Biochemist: How does an antibody grip a patch of small hydrophobic side chains and exposed backbone, edged with acids? That is the site on this heavy metal transport/detoxification protein from Gemmobacter aquaticus.

Target: MIRFNIPDMNCGHCRASIEAALTPMPGVNALRFDIDGRMIEVEGDAPAAEIIQVLDAIGFPAKVLG

Starting antibody Fv: VH: QVQLQESGPGLVKPSETLSLTCSISGVSVNSDYWSWIRQSPGKGLEWIGYIFHSRFIKYNPSLKSRLTISVDTSKNQFSLKITSVTAADTAVYYCASIKVSGPPAFEYWGQGTPVTVSS VL: EIVLTQSPATLSVSPGGRASLSCRASQSIRNHLSWYQQKPGQAPRLVIYGASRRATDISPRFSGSRSGTDFNLTISRMQSGDFAVYFCQQRNSWPLTFGQGTKLEIK

Predicted starting complex, target first:
Amino acid sequence: MIRFNIPDMNCGHCRASIEAALTPMPGVNALRFDIDGRMIEVEGDAPAAEIIQVLDAIGFPAKVLG
Amino acid sequence: QVQLQESGPGLVKPSETLSLTCSISGVSVNSDYWSWIRQSPGKGLEWIGYIFHSRFIKYNPSLKSRLTISVDTSKNQFSLKITSVTAADTAVYYCASIKVSGPPAFEYWGQGTPVTVSS
Amino acid sequence: EIVLTQSPATLSVSPGGRASLSCRASQSIRNHLSWYQQKPGQAPRLVIYGASRRATDISPRFSGSRSGTDFNLTISRMQSGDFAVYFCQQRNSWPLTFGQGTKLEIK
């Protein structure tokens, strides 16, 4: 599991967009959202760098959280 | 309505480069996951790679050293190049897409274009 | 890479009958499996996604199920348009892979 901070994720439409973009990725097996914390958890073996690239492409720059 | 159409030469000589283009209508090439998939009697259906938002590209590792997938936003197209082709690259080539807001599966397909690698 | 093994290679069914096609994954793929129908000279068509969800405009005669790493496609009351080749496909792990297909033919 890898956690990402997504500062621009602030509403339900943001969650829906992120979920729709990440769900087709191989190795993204489950997603957990914390809108108030601006954070997502990604379960699976997709590389964090690839997840960040997809998130950046849809307008949600992200950073890995420890 | 989303429509995909493959185009390119049907015959390619061994050791040369296979080049195909997929023309997209009904949606922007920047909106979805766009894939190349090929089908041959020996290997069945094989996923070649995809591109998302003109920036994120992933290749099948079995082919990756010979592949380039690219986008031409002005023409609303994406393309496939495979270098150094052999008879093993003879197949019907499809472009296909996973729509971001739809089922996470290949919902849209082109008609397919046959490519033969032969002298 | 994940291998999808389909069985049988060919299945003969009488019109009006019931077909059951199998796809087994070499490791866990959760519900990240789709089924496609392909008729001669045509591109594959999405039938089932998420192991059991029907794609748009797919008859309820088509049903998908999962038990662990074993997946089944069932077609009841077979019609002439259902005789085709069927492929399973996984999206759980990179690279995306397909099964080798099951040809469903008229008995």

Structural biologist: It has to combine close nonpolar contact with well-placed polar groups. All the structures and binding outcomes here are computed, not measured. Numbering is sequential along each chain, and each mutant is compared with the working design, the best so far.

Biochemist: What does heavy-chain Phe56Tyr + light-chain Asn92Tyr do?

Structural biologist: Predicted binding is improved, so this becomes the working design. In CDR-H2, Tyr56 still lies against the target's Glu50, Gln53 and Val54, losing Met25 but hydrogen-bonding to Glu50. In CDR-L3, Tyr92 keeps a backbone hydrogen bond with target Gly27 and adds a bond to Asp45. Hydroxyls suit carboxylates, though neither swap can be credited alone.

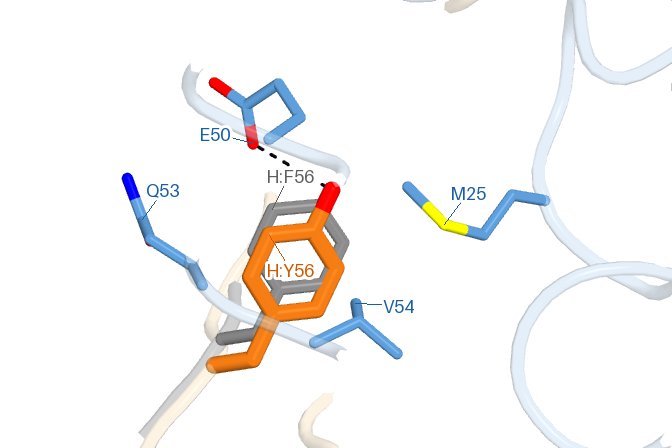
Heavy-chain Phe56Tyr near target Glu50, Gln53 and Val54, with the old side chain gray, the new one orange and target residues blue. Each close-up shows one of several predicted models, with close polar atoms joined by dashes; the description keeps to bonds found in a majority of the models.

Biochemist: And light-chain Arg30Lys, in CDR-L1?

Structural biologist: Predicted binding is essentially unchanged. Arginine's contact with target Asn29 gives way to a salt bridge with Glu43, apparently an even trade. Arg30 stays.

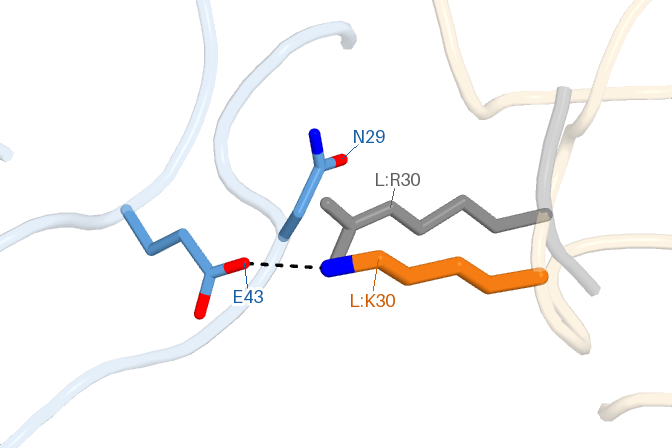
Light-chain Arg30Lys with target Asn29 and Glu43.

Biochemist: What about heavy-chain Arg55Leu + light-chain Arg30Glu?

Structural biologist: It scores about level and is not kept. Leu55, in CDR-H2, loses the salt bridge to target Asp56 and backbone bonds to Asp56 and Ala57, but still touches Ala57 and gains a backbone hydrogen bond with Gln53. Glu30 leaves Asn29 and sits near the like-charged Glu43. These charges seem to matter little, perhaps because water screens them.

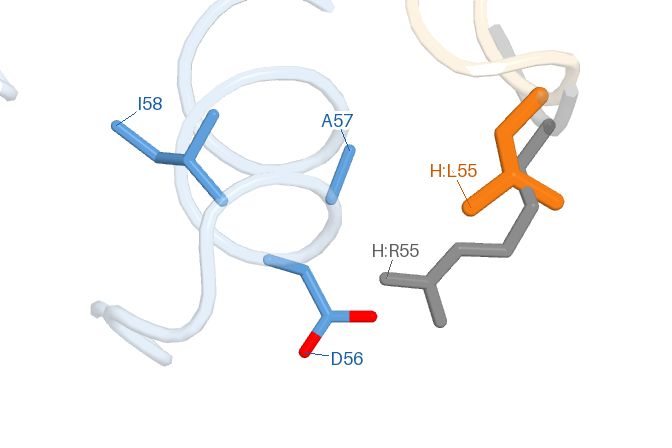
Heavy-chain Arg55Leu with target Asp56, Ala57 and Ile58.

Biochemist: Heavy-chain Tyr33His, in CDR-H1?

Structural biologist: Predicted binding hardly changes, so Tyr33 stays. Tyrosine rests on target Pro24 and hydrogen-bonds to Ala21's backbone. Histidine touches both and bonds to Ala20's backbone instead, so another flat, polar ring seems able to do the job.

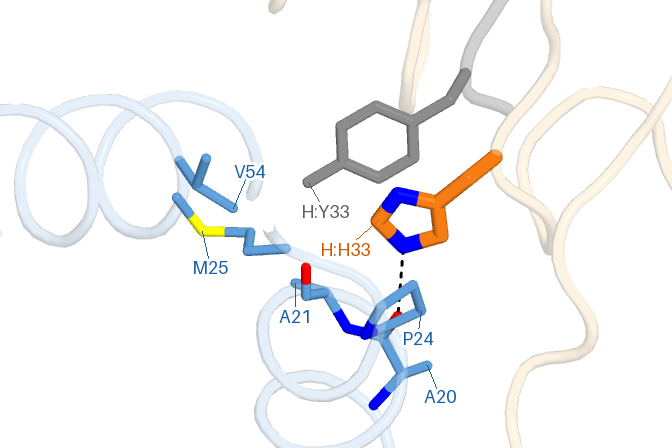
Heavy-chain Tyr33His with target Ala20, Ala21 and Pro24.

Biochemist: And heavy-chain Tyr33Leu?

Structural biologist: That scores far below the working design, and no reliable binding arrangement emerges. Leucine has neither a flat face for target Pro24 nor a side-chain donor for the backbone, which may be why.

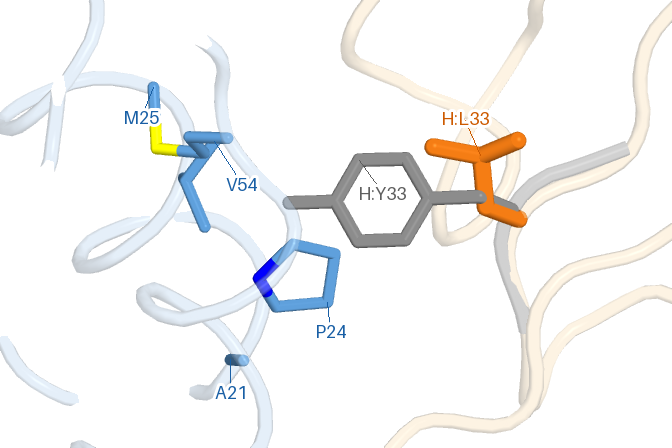
Heavy-chain Tyr33Leu, laid onto the earlier design's pose, with target Ala21 and Pro24.

Biochemist: How does heavy-chain Tyr56Met fare?

Structural biologist: Predicted binding is reduced, and the complex is too uncertain to assign contacts. Presumably flexible methionine cannot replace a ring that covers target Gln53 and Val54 while bonding to Glu50.

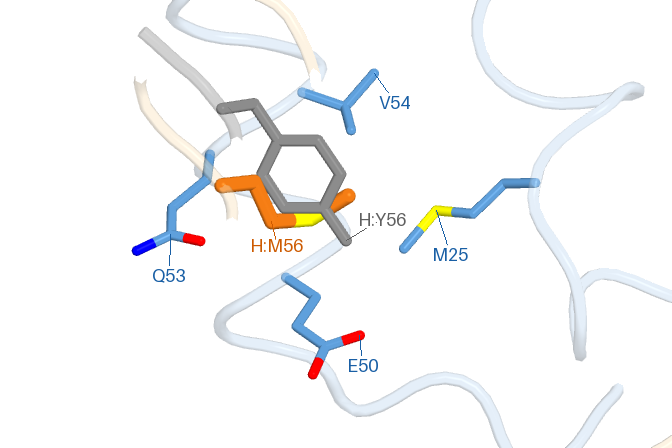
Heavy-chain Tyr56Met with target Glu50, Gln53 and Val54.

Biochemist: What of light-chain Arg91Asn, in CDR-L3?

Structural biologist: It is computed to be favorable and joins the working design. Arginine hydrogen-bonds to target Thr23's backbone, whereas asparagine bonds to Pro24's and touches Pro26. Light-chain His32 also gains contact with Gly27 and a hydrogen bond to Asn29. The shorter side chain may let this target loop settle closer.

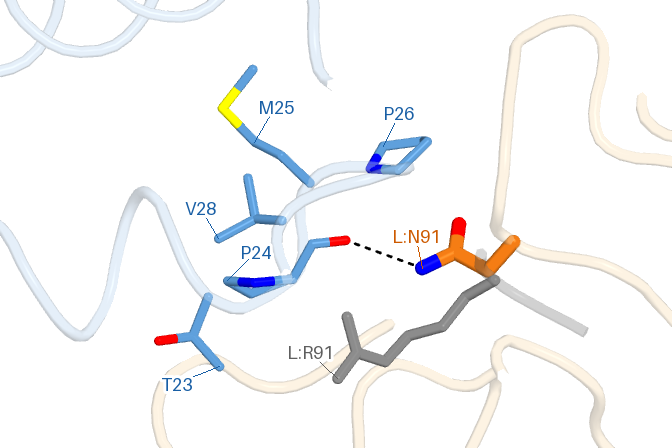
Light-chain Arg91Asn with target Thr23, Pro24 and Pro26.

Biochemist: Heavy-chain Tyr56Ile + light-chain His32Ser?

Structural biologist: Predicted binding is greatly reduced. Ile56 still meets target Gln53 and Val54 but cannot hydrogen-bond to Glu50. Ser32, in CDR-L1, loses Gly27 and only grazes Asn29. Either loss could be responsible.

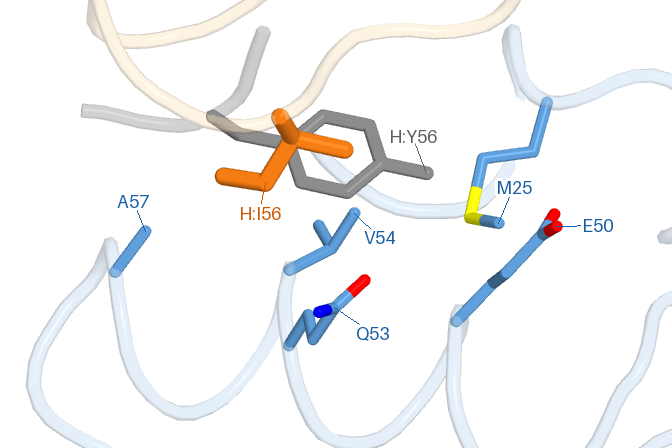
Heavy-chain Tyr56Ile with target Glu50, Gln53 and Val54.

Biochemist: What happens with heavy-chain Tyr33Trp?

Structural biologist: The swap is computed to be unfavorable. Tryptophan keeps target Pro24 and reaches Met25 and Val54, but loses the bond to Ala21. Touching more residues need not mean fitting better.

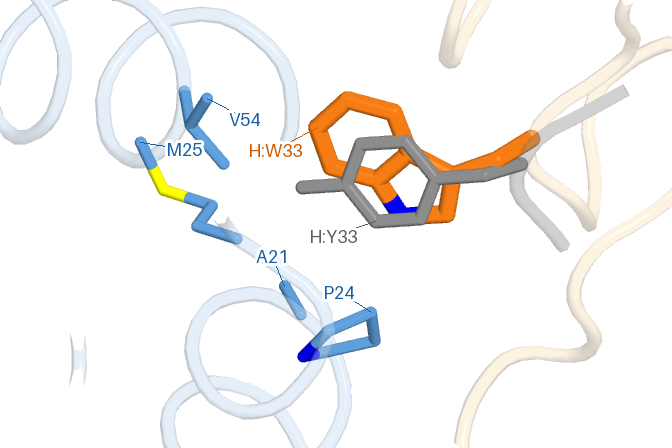
Heavy-chain Tyr33Trp with target Ala21, Pro24, Met25 and Val54.

Biochemist: And heavy-chain Ala105Pro, in CDR-H3?

Structural biologist: Predicted binding is about the same. Neither residue makes lasting contact with the target, and Ala105 stays.

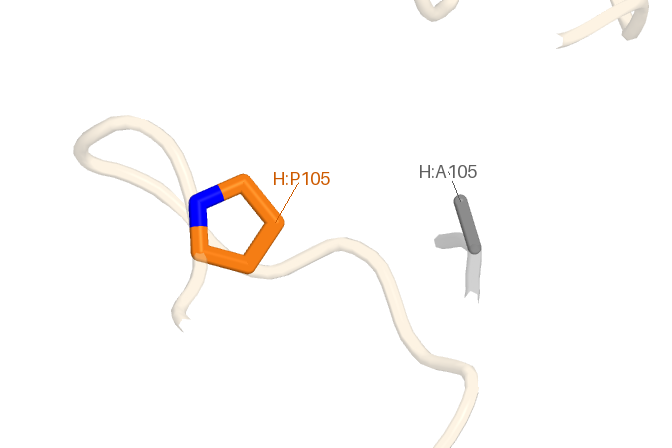
Heavy-chain Ala105Pro, with the old binder laid onto the new pose and no target residue close enough to draw.

Biochemist: What about heavy-chain Tyr33Leu, now alongside light-chain Asn91?

Structural biologist: It scores far below the working design, again without a dependable pose. Asn91 evidently cannot make up for losing the ring against target Pro24 and the bond to Ala21.

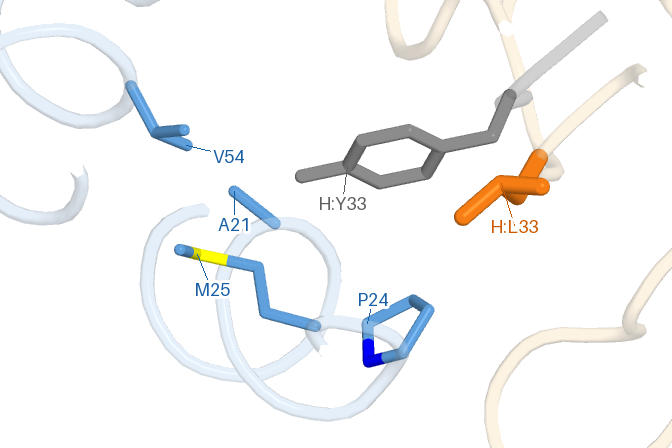
Heavy-chain Tyr33Leu with target Ala21, Pro24, Met25 and Val54.

Biochemist: Heavy-chain Ser101Ile, in CDR-H3?

Structural biologist: Predicted binding is effectively unchanged, so Ser101 remains. Serine just brushes target Ala20, and isoleucine finds no steady partner for its added hydrophobic surface.

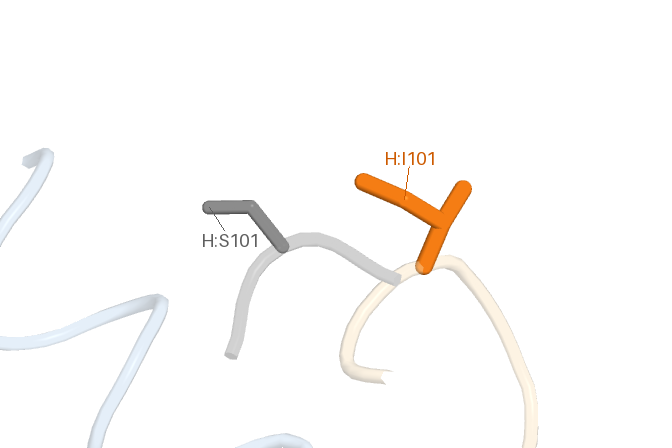
Heavy-chain Ser101Ile, with the old binder laid onto the new pose and no target residue within drawing range.

Biochemist: How about heavy-chain Asp32Gln, in CDR-H1?

Structural biologist: It scores above the working design and replaces it. Neither residue steadily touches the target, so the effect looks indirect. Heavy-chain Tyr33 gains contact with target Ala21, and heavy-chain His53 regains a bond to Ala57's backbone, though some contacts elsewhere go. Removing a negative charge near an acidic target might also help.

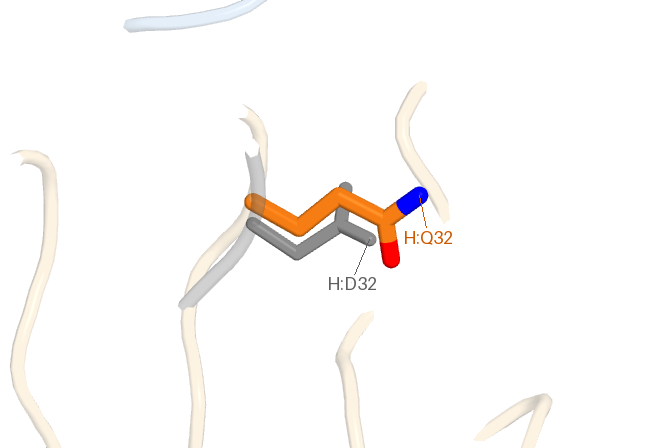
Heavy-chain Asp32Gln, with no target residue close enough to draw.

Biochemist: And light-chain Tyr92Ala + Ser93Thr?

Structural biologist: The pair scores roughly level and is set aside. Ala92 loses the bonds to target Gly27 and Asp45, while Thr93, like serine, skims Pro26. Tyr92 thus seems dispensable here, hinting that heavy-chain Tyr56 drove their joint gain.

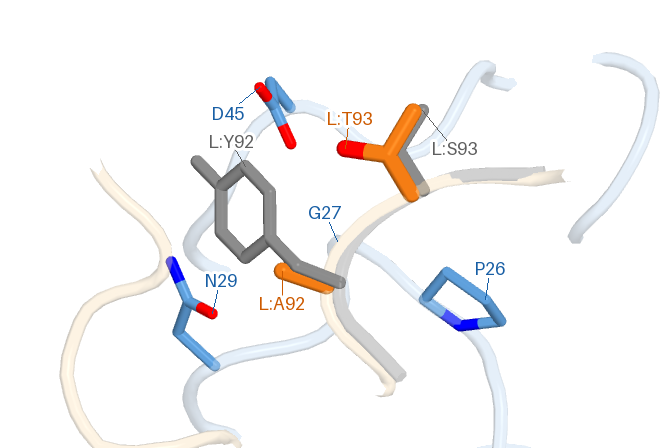
Light-chain Tyr92Ala + Ser93Thr with target Pro26, Gly27, Asn29 and Asp45.

Biochemist: What does heavy-chain Tyr33Trp + Pro104Val give?

Structural biologist: Predicted binding is sharply reduced. Trp33 keeps the bond to target Ala21 this time and adds Met25 and Val54. Val104, in CDR-H3, touches Pro24 as proline does. This mutant alone cannot apportion the loss.

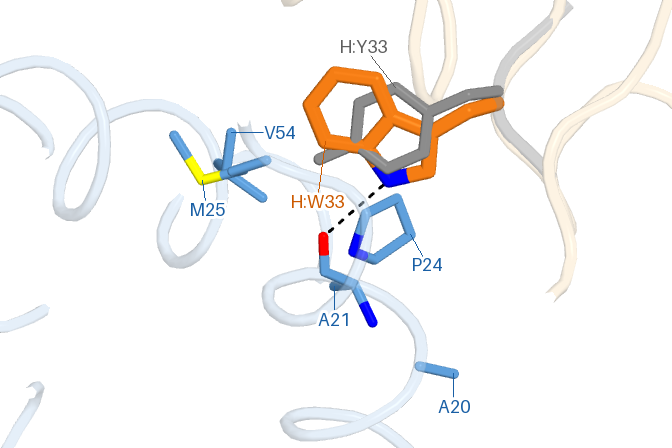
Heavy-chain Tyr33Trp with target Ala20, Ala21, Pro24, Met25 and Val54.

Biochemist: And heavy-chain Ala105Pro, now with heavy-chain Gln32 present?

Structural biologist: Here it is computed to be unfavorable. Position 105 still has no steady target partner, but heavy-chain Tyr33 loses its nonpolar contact with target Ala21. The contacts offer no firm explanation, though a swap's effect can depend on its background.

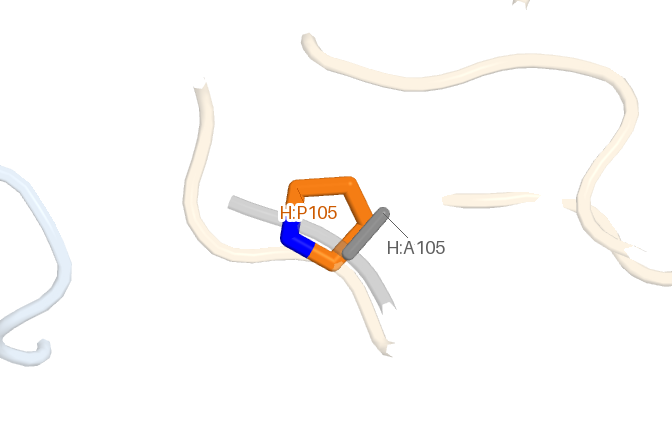
Heavy-chain Ala105Pro, with no target residue near enough to draw.

Biochemist: What about heavy-chain Tyr33Trp alone in this background?

Structural biologist: It scores far below the working design, so a large loss does not require Pro104Val. The bond to target Ala21 survives, but light-chain Arg30 leaves Asn29 and light-chain Trp94 leaves Glu50, as in the double mutant. Bulk that disturbs the fit is a plausible reason for all the tryptophan results.

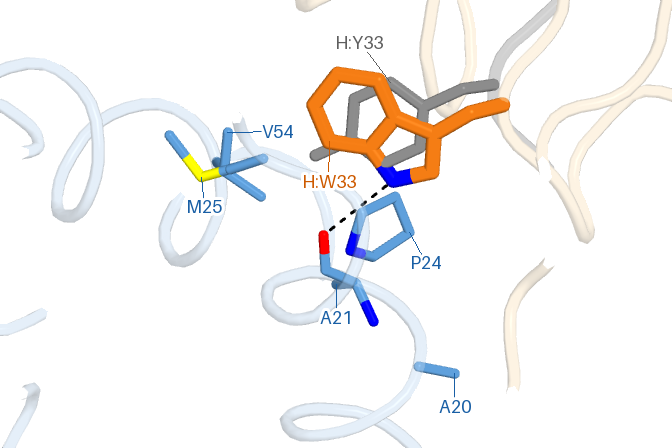
Heavy-chain Tyr33Trp beside target Ala21, Pro24, Met25 and Val54.

Biochemist: Which design comes out best?

Structural biologist: The one with heavy-chain Asp32Gln + Phe56Tyr and light-chain Arg91Asn + Asn92Tyr. It scores far above the start, with a confidently predicted interface.

Final design: VH: QVQLQESGPGLVKPSETLSLTCSISGVSVNSQYWSWIRQSPGKGLEWIGYIFHSRYIKYNPSLKSRLTISVDTSKNQFSLKITSVTAADTAVYYCASIKVSGPPAFEYWGQGTPVTVSS VL: EIVLTQSPATLSVSPGGRASLSCRASQSIRNHLSWYQQKPGQAPRLVIYGASRRATDISPRFSGSRSGTDFNLTISRMQSGDFAVYFCQQNYSWPLTFGQGTKLEIK

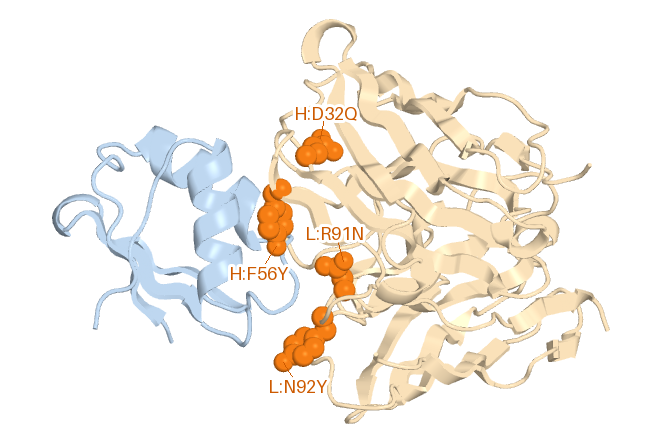
The final complex, with the target pale blue, the binder pale orange and side chains that differ from the start as orange spheres.

Biochemist: So what does this target want from a binder?

Structural biologist: The predictions favor two well-fitted rings on the heavy chain. Position 33 wants a modest ring, tyrosine or histidine, that covers target Pro24 and hydrogen-bonds to the nearby backbone. Position 56 does best with tyrosine, lying over target Gln53 and Val54 and bonding to Glu50. Heavy-chain Phe52 and light-chain Trp94 add nonpolar cover, though neither is varied here.

Short, neutral asparagine is preferred to arginine at light-chain 91, and glutamine to aspartate at heavy-chain 32. The charges at heavy-chain 55 and light-chain 30 appear negotiable. On the heavy chain, the predictions argue against leucine or tryptophan at 33, giving up the ring at 56, and proline at 105 once Gln32 is present.